# Side-chain preferences of a nanobody modelled against an EthD domain-containing protein

The surface covered by the nanobody ran from the end of a helix, through a loop, into a β-strand, and took in a neighbouring patch of loop and helix. It belonged to an EthD domain-containing protein from the Terrabacteria group. Every structure described here was predicted, and every judgement of binding was drawn from those models without any measurement.

Target sequence: MYKLTVLYPVPADPAAFDAHYSSVHVPLVHELPGLLRLEVAHVVATPDGSTPPYHLMAELYFADIESLQASMGGPQGQAAAADMSNFSSGATMLVCAVTP

Starting nanobody: QVQLVETGGGLVQPGGSLRLSCTASGFTSLSLRMYWVRQAPGKGLEWLSEIWEDDGSTSYADSVKGRFTISRDNAKNTLYLQMNSLQPDDTAVYFCAKRVDLHNGGGGGKIYWGQGTQVTVSS

A model of the two together, with the target as the first chain:
């Protein structure tokens, strides 16, 4: 099991971010071949009370690294990546091996 | 209660063929797609194929393209995997999976797994 973790920085307009993300971006993510699961979480706090550097975290689960790479490099992955500039100034993306 | 049940696994000689079946029951939500995934002994999961339930579009992993064919029979609520030209390294537990839309606006849908069926390719 592998996952793509996507961390979106705090946007200038969080309501506009959320509206575009849910109505436009999430449907594009659902078109990704090999995608088994999408988890979306809003960042609400840090344990020490400092201002969080991120607004939203997405986790995209795939069975293996090969299907993750093929999906992200294909036309659906390119469409999802292209849409990110419509609602975010940039994102940190991490490919992770999921351990039990 | 929702359920996926795989059948059709077994022992087959190299070069042989098998057809796996996955019967879905109890699902009332909109179906997004169904999958075949395998796990070889001591290895991780390997995605093999999927079919989109709305238009019947299919995708295959390069490792099985041309040898395996995913199909469905909507009247029987059954997914199939036709496996041809089987080799010893196709030995694995084969799982079907189904992703449905739960209409929660969170954008994930839910994935359900079958119990798996063993395929062994050995001379």
């Amino acid at each position: 099991m592998y996952k793509l973790t996507v961390l979106y920085p705090v946007p200038a307009d969080p309501a506009a971010f959320d509206a575009h993300y849910s109505s436009v971006h999430v449907p594009l993510v659902h078109e990704l071949p090999g995608l088994l699961r999408l988890e979306v979480a809003h960042v609400v706090a840090t344990p020490d009370g400092s201002t969080p550097p991120y607004h939203l975290m997405a986790e995209l689960y795939f069975a293996d690294i090969e299907s993750l790479q093929a999906s992200m490099g294909g036309p659906q992955g390119q469409a999802a990546a292209a849409d990110m500039s419509n609602f975010s100034s940039g994102a940190t993306m991490l490919v992770c091996a999921v351990t039990p | 209660q929702v359920q996926l049940v795989e059948t059709g696994g077994g022992l087959v000689q190299p070069g042989g063929s098998l057809r796996l079946s996955c019967t879905a029951s109890g699902f009332t939500s909109l179906s997004l797609r169904m999958y075949w995934v395998r796990q070889a002994p001591g290895k991780g999961l390997e995605w093999l194929s999927e079919i989109w339930e709305d238009d019947g579009s299919t995708s295959y992993a390069d490792s099985v393209k041309g040898r395996f064919t995913i199909s469905r029979d909507n009247a029987k609520n059954t997914l199939y995997l036709q496996m041809n030209s089987l080799q010893p390294d196709d030995t694995a537990v084969y799982f079907c999976a189904k992703r449905v839309d739960l209409h929660n606006g969170g954008g994930g849908g839910k994935i359900y797994w079958g119990q798996g069926t063993q395929v062994t390719v050995s001379s």

Residues were numbered sequentially along each chain, not by an antibody scheme. At the start, binder Arg33, Tyr35, Glu50 and Arg99 hydrogen-bonded to the target backbone between His30 and Leu35. Binder Ile111 and Trp113 lay against target Leu36, while framework residues Leu45 and Trp47 covered the patch around target Ala63. Each trial was made from, and compared with, the best variant so far, called the working design.

1. Phenylalanine in place of Leu32 in CDR1, with asparagine in place of Gly108 in CDR3, came out ahead in the prediction. The leucine had made no stable contact, whereas Phe32 rested against target His30. The glycine had only grazed target His30 and Leu38, whereas Asn108 met target Glu39 and hydrogen-bonded to the backbone of Val40. An amide suits exposed strand backbone, although this trial could not divide the credit. Both mutations entered the working design.

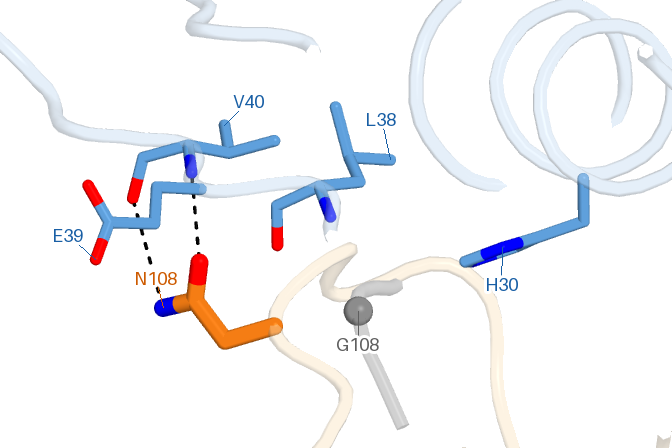
Asparagine in place of Gly108 near target His30, Leu38, Glu39 and Val40, with the old residue gray, the new one orange and the target blue. These views use one predicted model apiece and draw its polar contacts as dashes; only those that persist from model to model count as bonds in the text.

2. Serine in place of Arg33 in CDR1, with methionine in place of Ser59 in CDR2, came out far behind. Arg33 had hydrogen-bonded to the backbone of target His30 and Leu32, while Ser59 had only brushed target Pro33. The variant could not be placed reliably on the target. Serine was probably too short to replace the arginine's bonds, though the methionine may also have contributed.

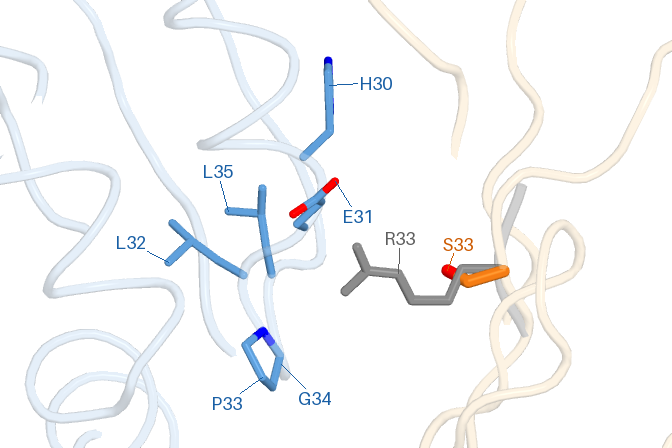
Serine in place of Arg33, laid onto the earlier pose beside target His30 through Leu35.

3. Valine in place of Leu102 in CDR3 came out about level and was not kept. The leucine had no lasting contact, and the valine only just reached target His30, so this exchange of hydrophobic residues apparently mattered little.

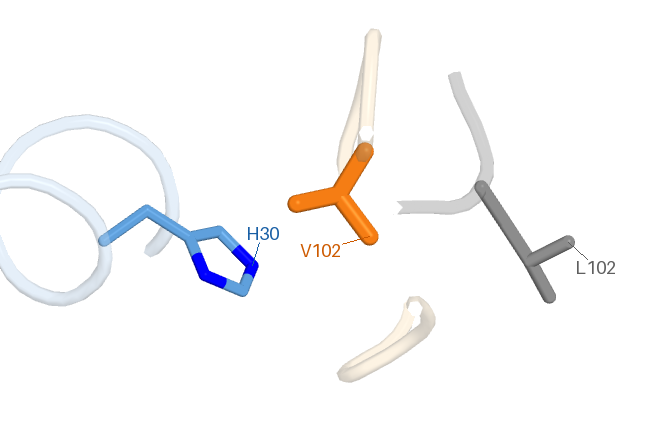
Valine in place of Leu102, with target His30.

4. Tyrosines in place of both Asn108 and Ile111 in CDR3 left the variant far behind in the prediction. Asn108 had bonded to the backbone of target Val40, and Ile111 had lain against target Leu36. No dependable pose emerged with the two large rings, which may have crowded the strand, but neither was tested alone.

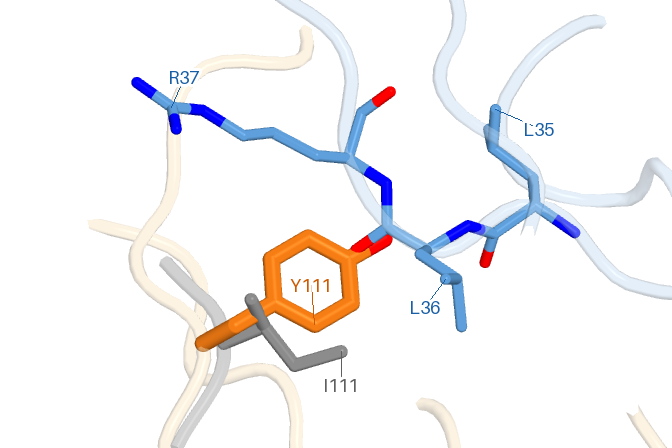
Tyrosine in place of Ile111, superimposed on the earlier pose with target Leu35, Leu36 and Arg37.

5. With valine in place of Tyr35 in CDR1 and leucine in place of Gly106 in CDR3, the design fell far behind. Tyr35 had contacted target Leu35 and Leu36 and bonded to the backbone of the former, while Gly106 had skimmed target Val40. The new contacts were uncertain. A short, branched valine might have filled the space poorly, or leucine might have restricted the glycine-rich loop.

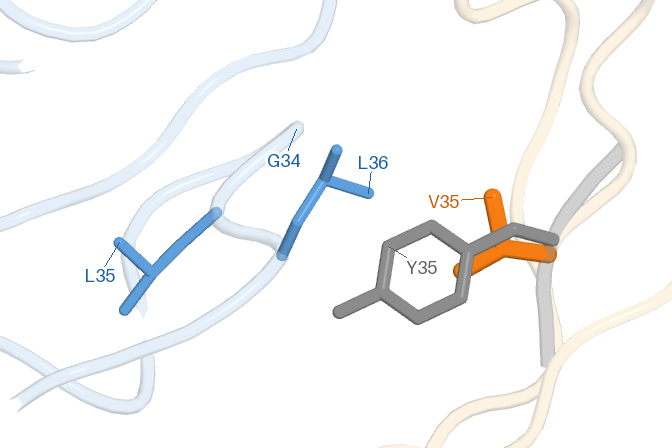
Valine in place of Tyr35, with target Gly34, Leu35 and Leu36.

6. Isoleucine in place of Phe32 in CDR1, together with aspartate in place of Arg99 in CDR3, came out far behind. Phe32 had leaned on target His30, and Arg99 had bonded to the backbone of target Leu35. The variant found no convincing pose. Aspartate is short and cannot normally donate a hydrogen bond to a backbone carbonyl, which offered a plausible cause, although loss of the aromatic ring could not be excluded.

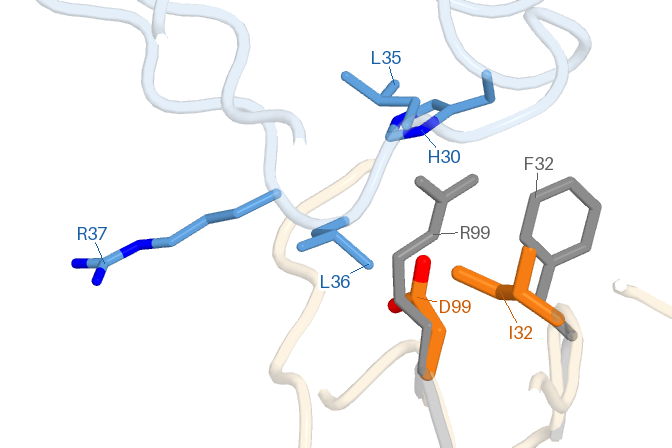
Aspartate in place of Arg99 and isoleucine in place of Phe32, laid onto the earlier pose with target His30, Leu35, Leu36 and Arg37.

7. Methionine in place of Gly106 in CDR3 left the prediction essentially unchanged. A faint contact with target Val40 gave way to packing against target Ser22, a gain perhaps offset by the cost of ordering a flexible side chain. The working design kept its glycine.

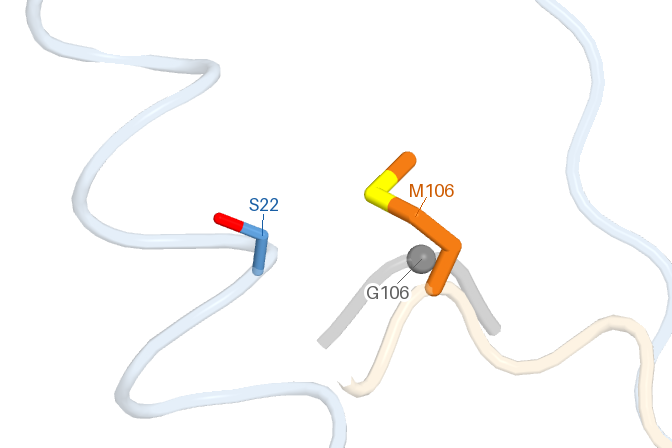
Methionine in place of Gly106, with target Ser22.

8. Leucine in place of Phe32 in CDR1 and threonine in place of Asn108 in CDR3 put the design behind. The restored leucine lost the ring's contact with target His30. Thr108 lay against target Leu38 and Glu39 but lacked the bond to Val40. A new hydrogen bond from the backbone of binder Gly107 to target His30 apparently did not make up for these losses.

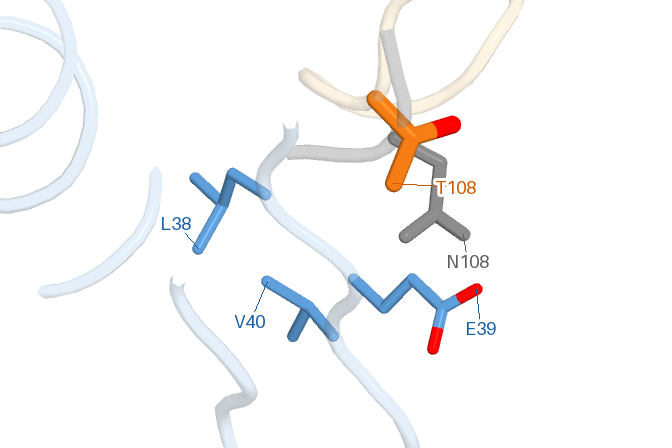
Threonine in place of Asn108, with target Leu38, Glu39 and Val40.

9. The pairing of tryptophan in place of Tyr35 in CDR1 with methionine in place of Ile111 in CDR3 came out far behind. Both original residues had pressed against target Leu36, and the variant could not be positioned with confidence. A bulkier ring and a more flexible chain may have disturbed the fit around that leucine, separately or together.

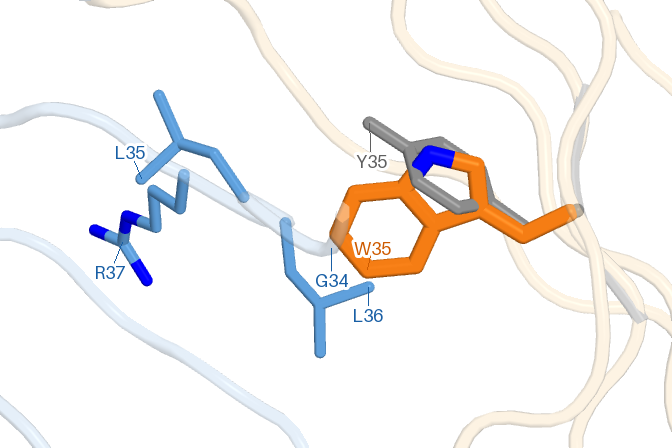
Tryptophan in place of Tyr35, superimposed on the earlier pose with target Gly34 through Arg37.

10. Leucine in place of Tyr35 in CDR1 came out ahead and joined the working design. It gave up the tyrosine's hydrogen bond and packing with target Leu35, and only lightly touched target Leu36, so its own contacts did not explain the gain. Binder Arg99 now packed against both target leucines and bonded to target His30. Leucine may therefore have left it room to settle, in a way that valine and tryptophan, each tried with a second mutation, had not.

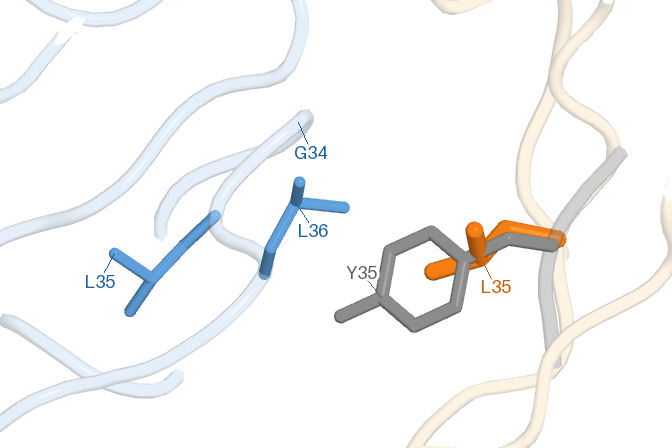
Leucine in place of binder Tyr35, with target Gly34, Leu35 and Leu36.

11. Isoleucine in place of Glu50 in CDR2, with phenylalanine in place of Arg99 in CDR3, dropped far behind in the prediction. Glu50 had rested on target Pro33 and bonded to the backbone of Gly34, and Arg99 had bonded to target His30 and the backbone of Leu35. Neither hydrophobic side chain could supply such bonds, which probably explained why no reliable pose remained, though their separate effects were unknown.

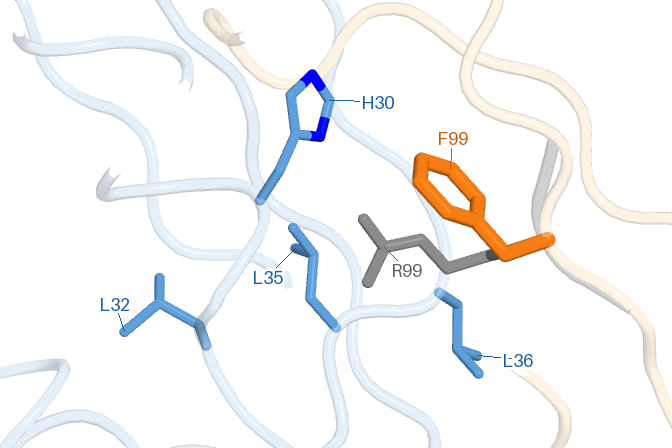
Phenylalanine in place of Arg99, laid onto the earlier pose with target His30, Leu32, Leu35 and Leu36.

12. Phenylalanine in place of Asn108 in CDR3 came out behind. The ring preserved the contact with target Glu39 but had no polar group for the backbone of Val40. As with threonine, packing alone seemed a poor substitute for that hydrogen bond.

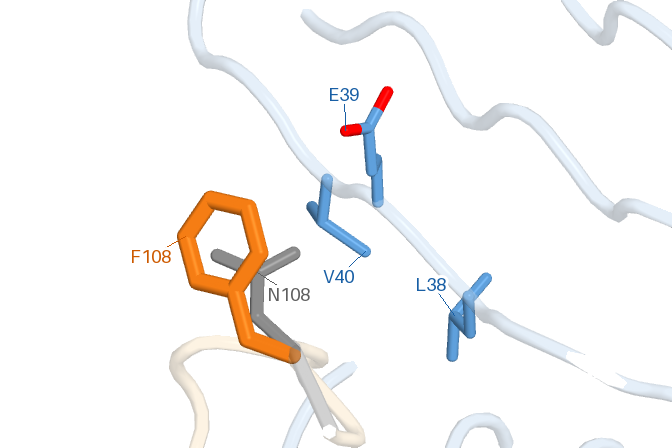
Phenylalanine in place of Asn108, with target Leu38, Glu39 and Val40.

13. A single mutation in CDR1, leucine in place of Arg33, put the design far behind. The arginine had bonded to the backbone of target His30 and Leu32 and lain against Glu31, and without it the modelled complex became unreliable. This isolated the importance of Arg33, whose long, positive side chain probably suited the free carbonyls at the helix end and the nearby acid.

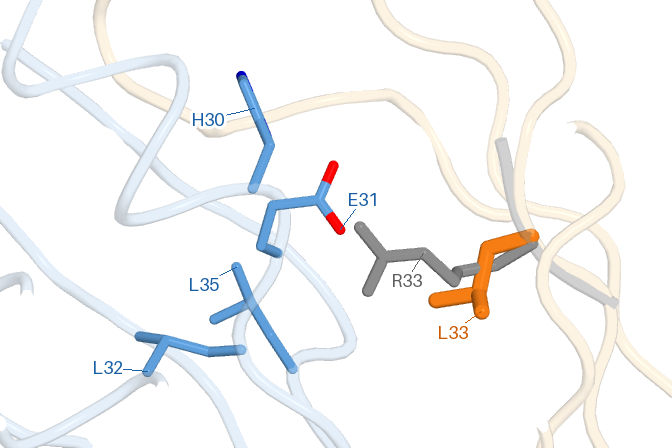
Leucine in place of Arg33, superimposed on the earlier pose with target His30, Glu31, Leu32 and Leu35.

14. Glycine in place of Asn108, a return to the starting CDR3 residue, came out behind in the prediction. It formed a main-chain hydrogen bond with target Leu38 but lost the contacts with Glu39 and Val40. Since binder Phe32 was still present, the comparison showed that the asparagine helped in its own right.

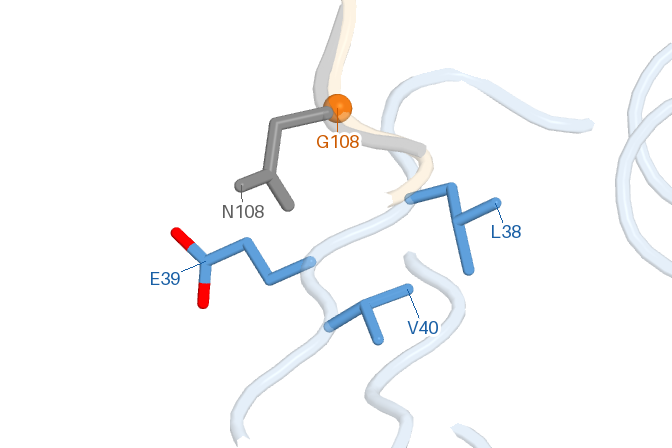
Glycine in place of Asn108, with target Leu38, Glu39 and Val40.

15. With serine in place of Gly109 in CDR3, the variant came out ahead and became the working design. The glycine had scarcely met target Arg37 and Leu38. Serine paired its backbone with that of Leu38 and added a side-chain hydrogen bond to the same backbone. Fastening the loop to the strand in this way apparently outweighed the loss of a bond between binder Arg99 and target His30.

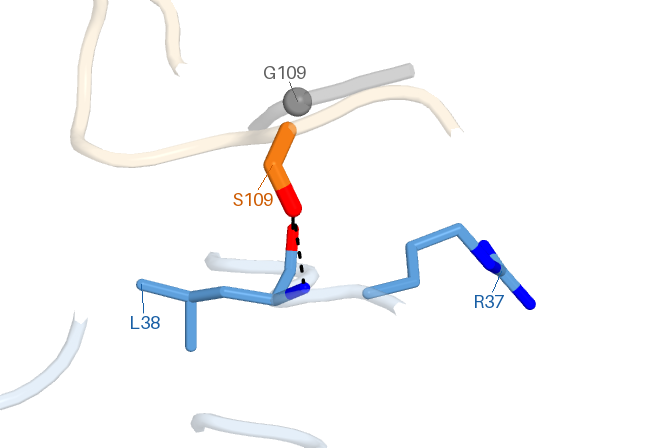
Serine in place of Gly109, with target Arg37 and Leu38.

16. Valine in place of Leu102, now within the altered CDR3, came out about level and was not adopted. The leucine had grazed target His30 and the valine made no persistent contact, again suggesting a peripheral position.

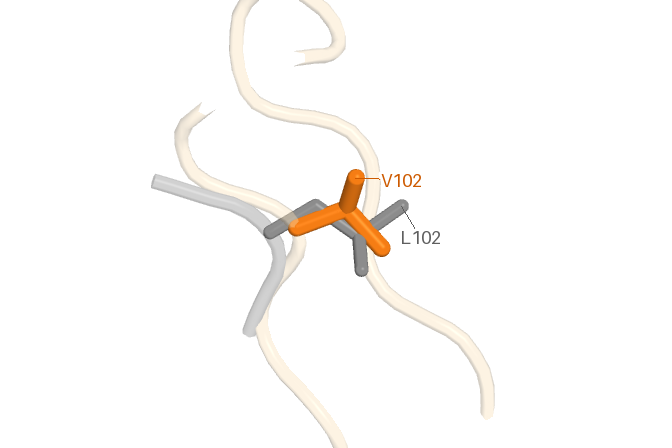
Valine in place of Leu102, with no target residue near enough to be drawn.

The best design overall was that of trial 15, which came out far ahead of the start and had a confidently predicted interface. It carried phenylalanine in place of Leu32, leucine in place of Tyr35, asparagine in place of Gly108 and serine in place of Gly109.

Final nanobody: QVQLVETGGGLVQPGGSLRLSCTASGFTSLSFRMLWVRQAPGKGLEWLSEIWEDDGSTSYADSVKGRFTISRDNAKNTLYLQMNSLQPDDTAVYFCAKRVDLHNGGGNSKIYWGQGTQVTVSS

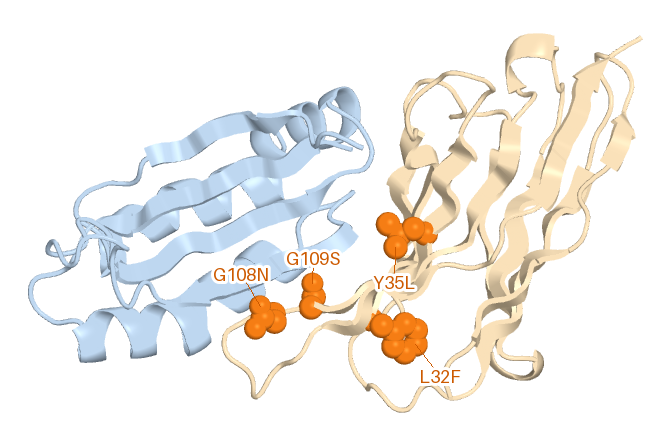
The whole final complex, with the target pale blue, the binder pale orange and the side chains that differ from the start as orange spheres.

Taken together, the predictions favored a binder that hydrogen-bonded to the target's exposed backbone from His30 to Val40. At the helix end and loop, this meant arginines at binder positions 33 and 99 and glutamate at 50, although only Arg33 was tested alone. Along the strand, it meant small polar residues, asparagine at 108 and serine at 109. Hydrophobic cover came from binder Ile111 and Trp113 over target Leu36, and from binder Leu45 and Trp47 on the neighbouring patch, of which only Ile111 was varied. Leucine was preferred to tyrosine at binder position 35, Phe32 was retained without separate evidence of its worth, and single mutations at 102 and 106 made little difference. The predictions disfavored short or hydrophobic replacements for the arginines, every tested replacement of Asn108, and paired mutations that altered the side chains around target Leu36.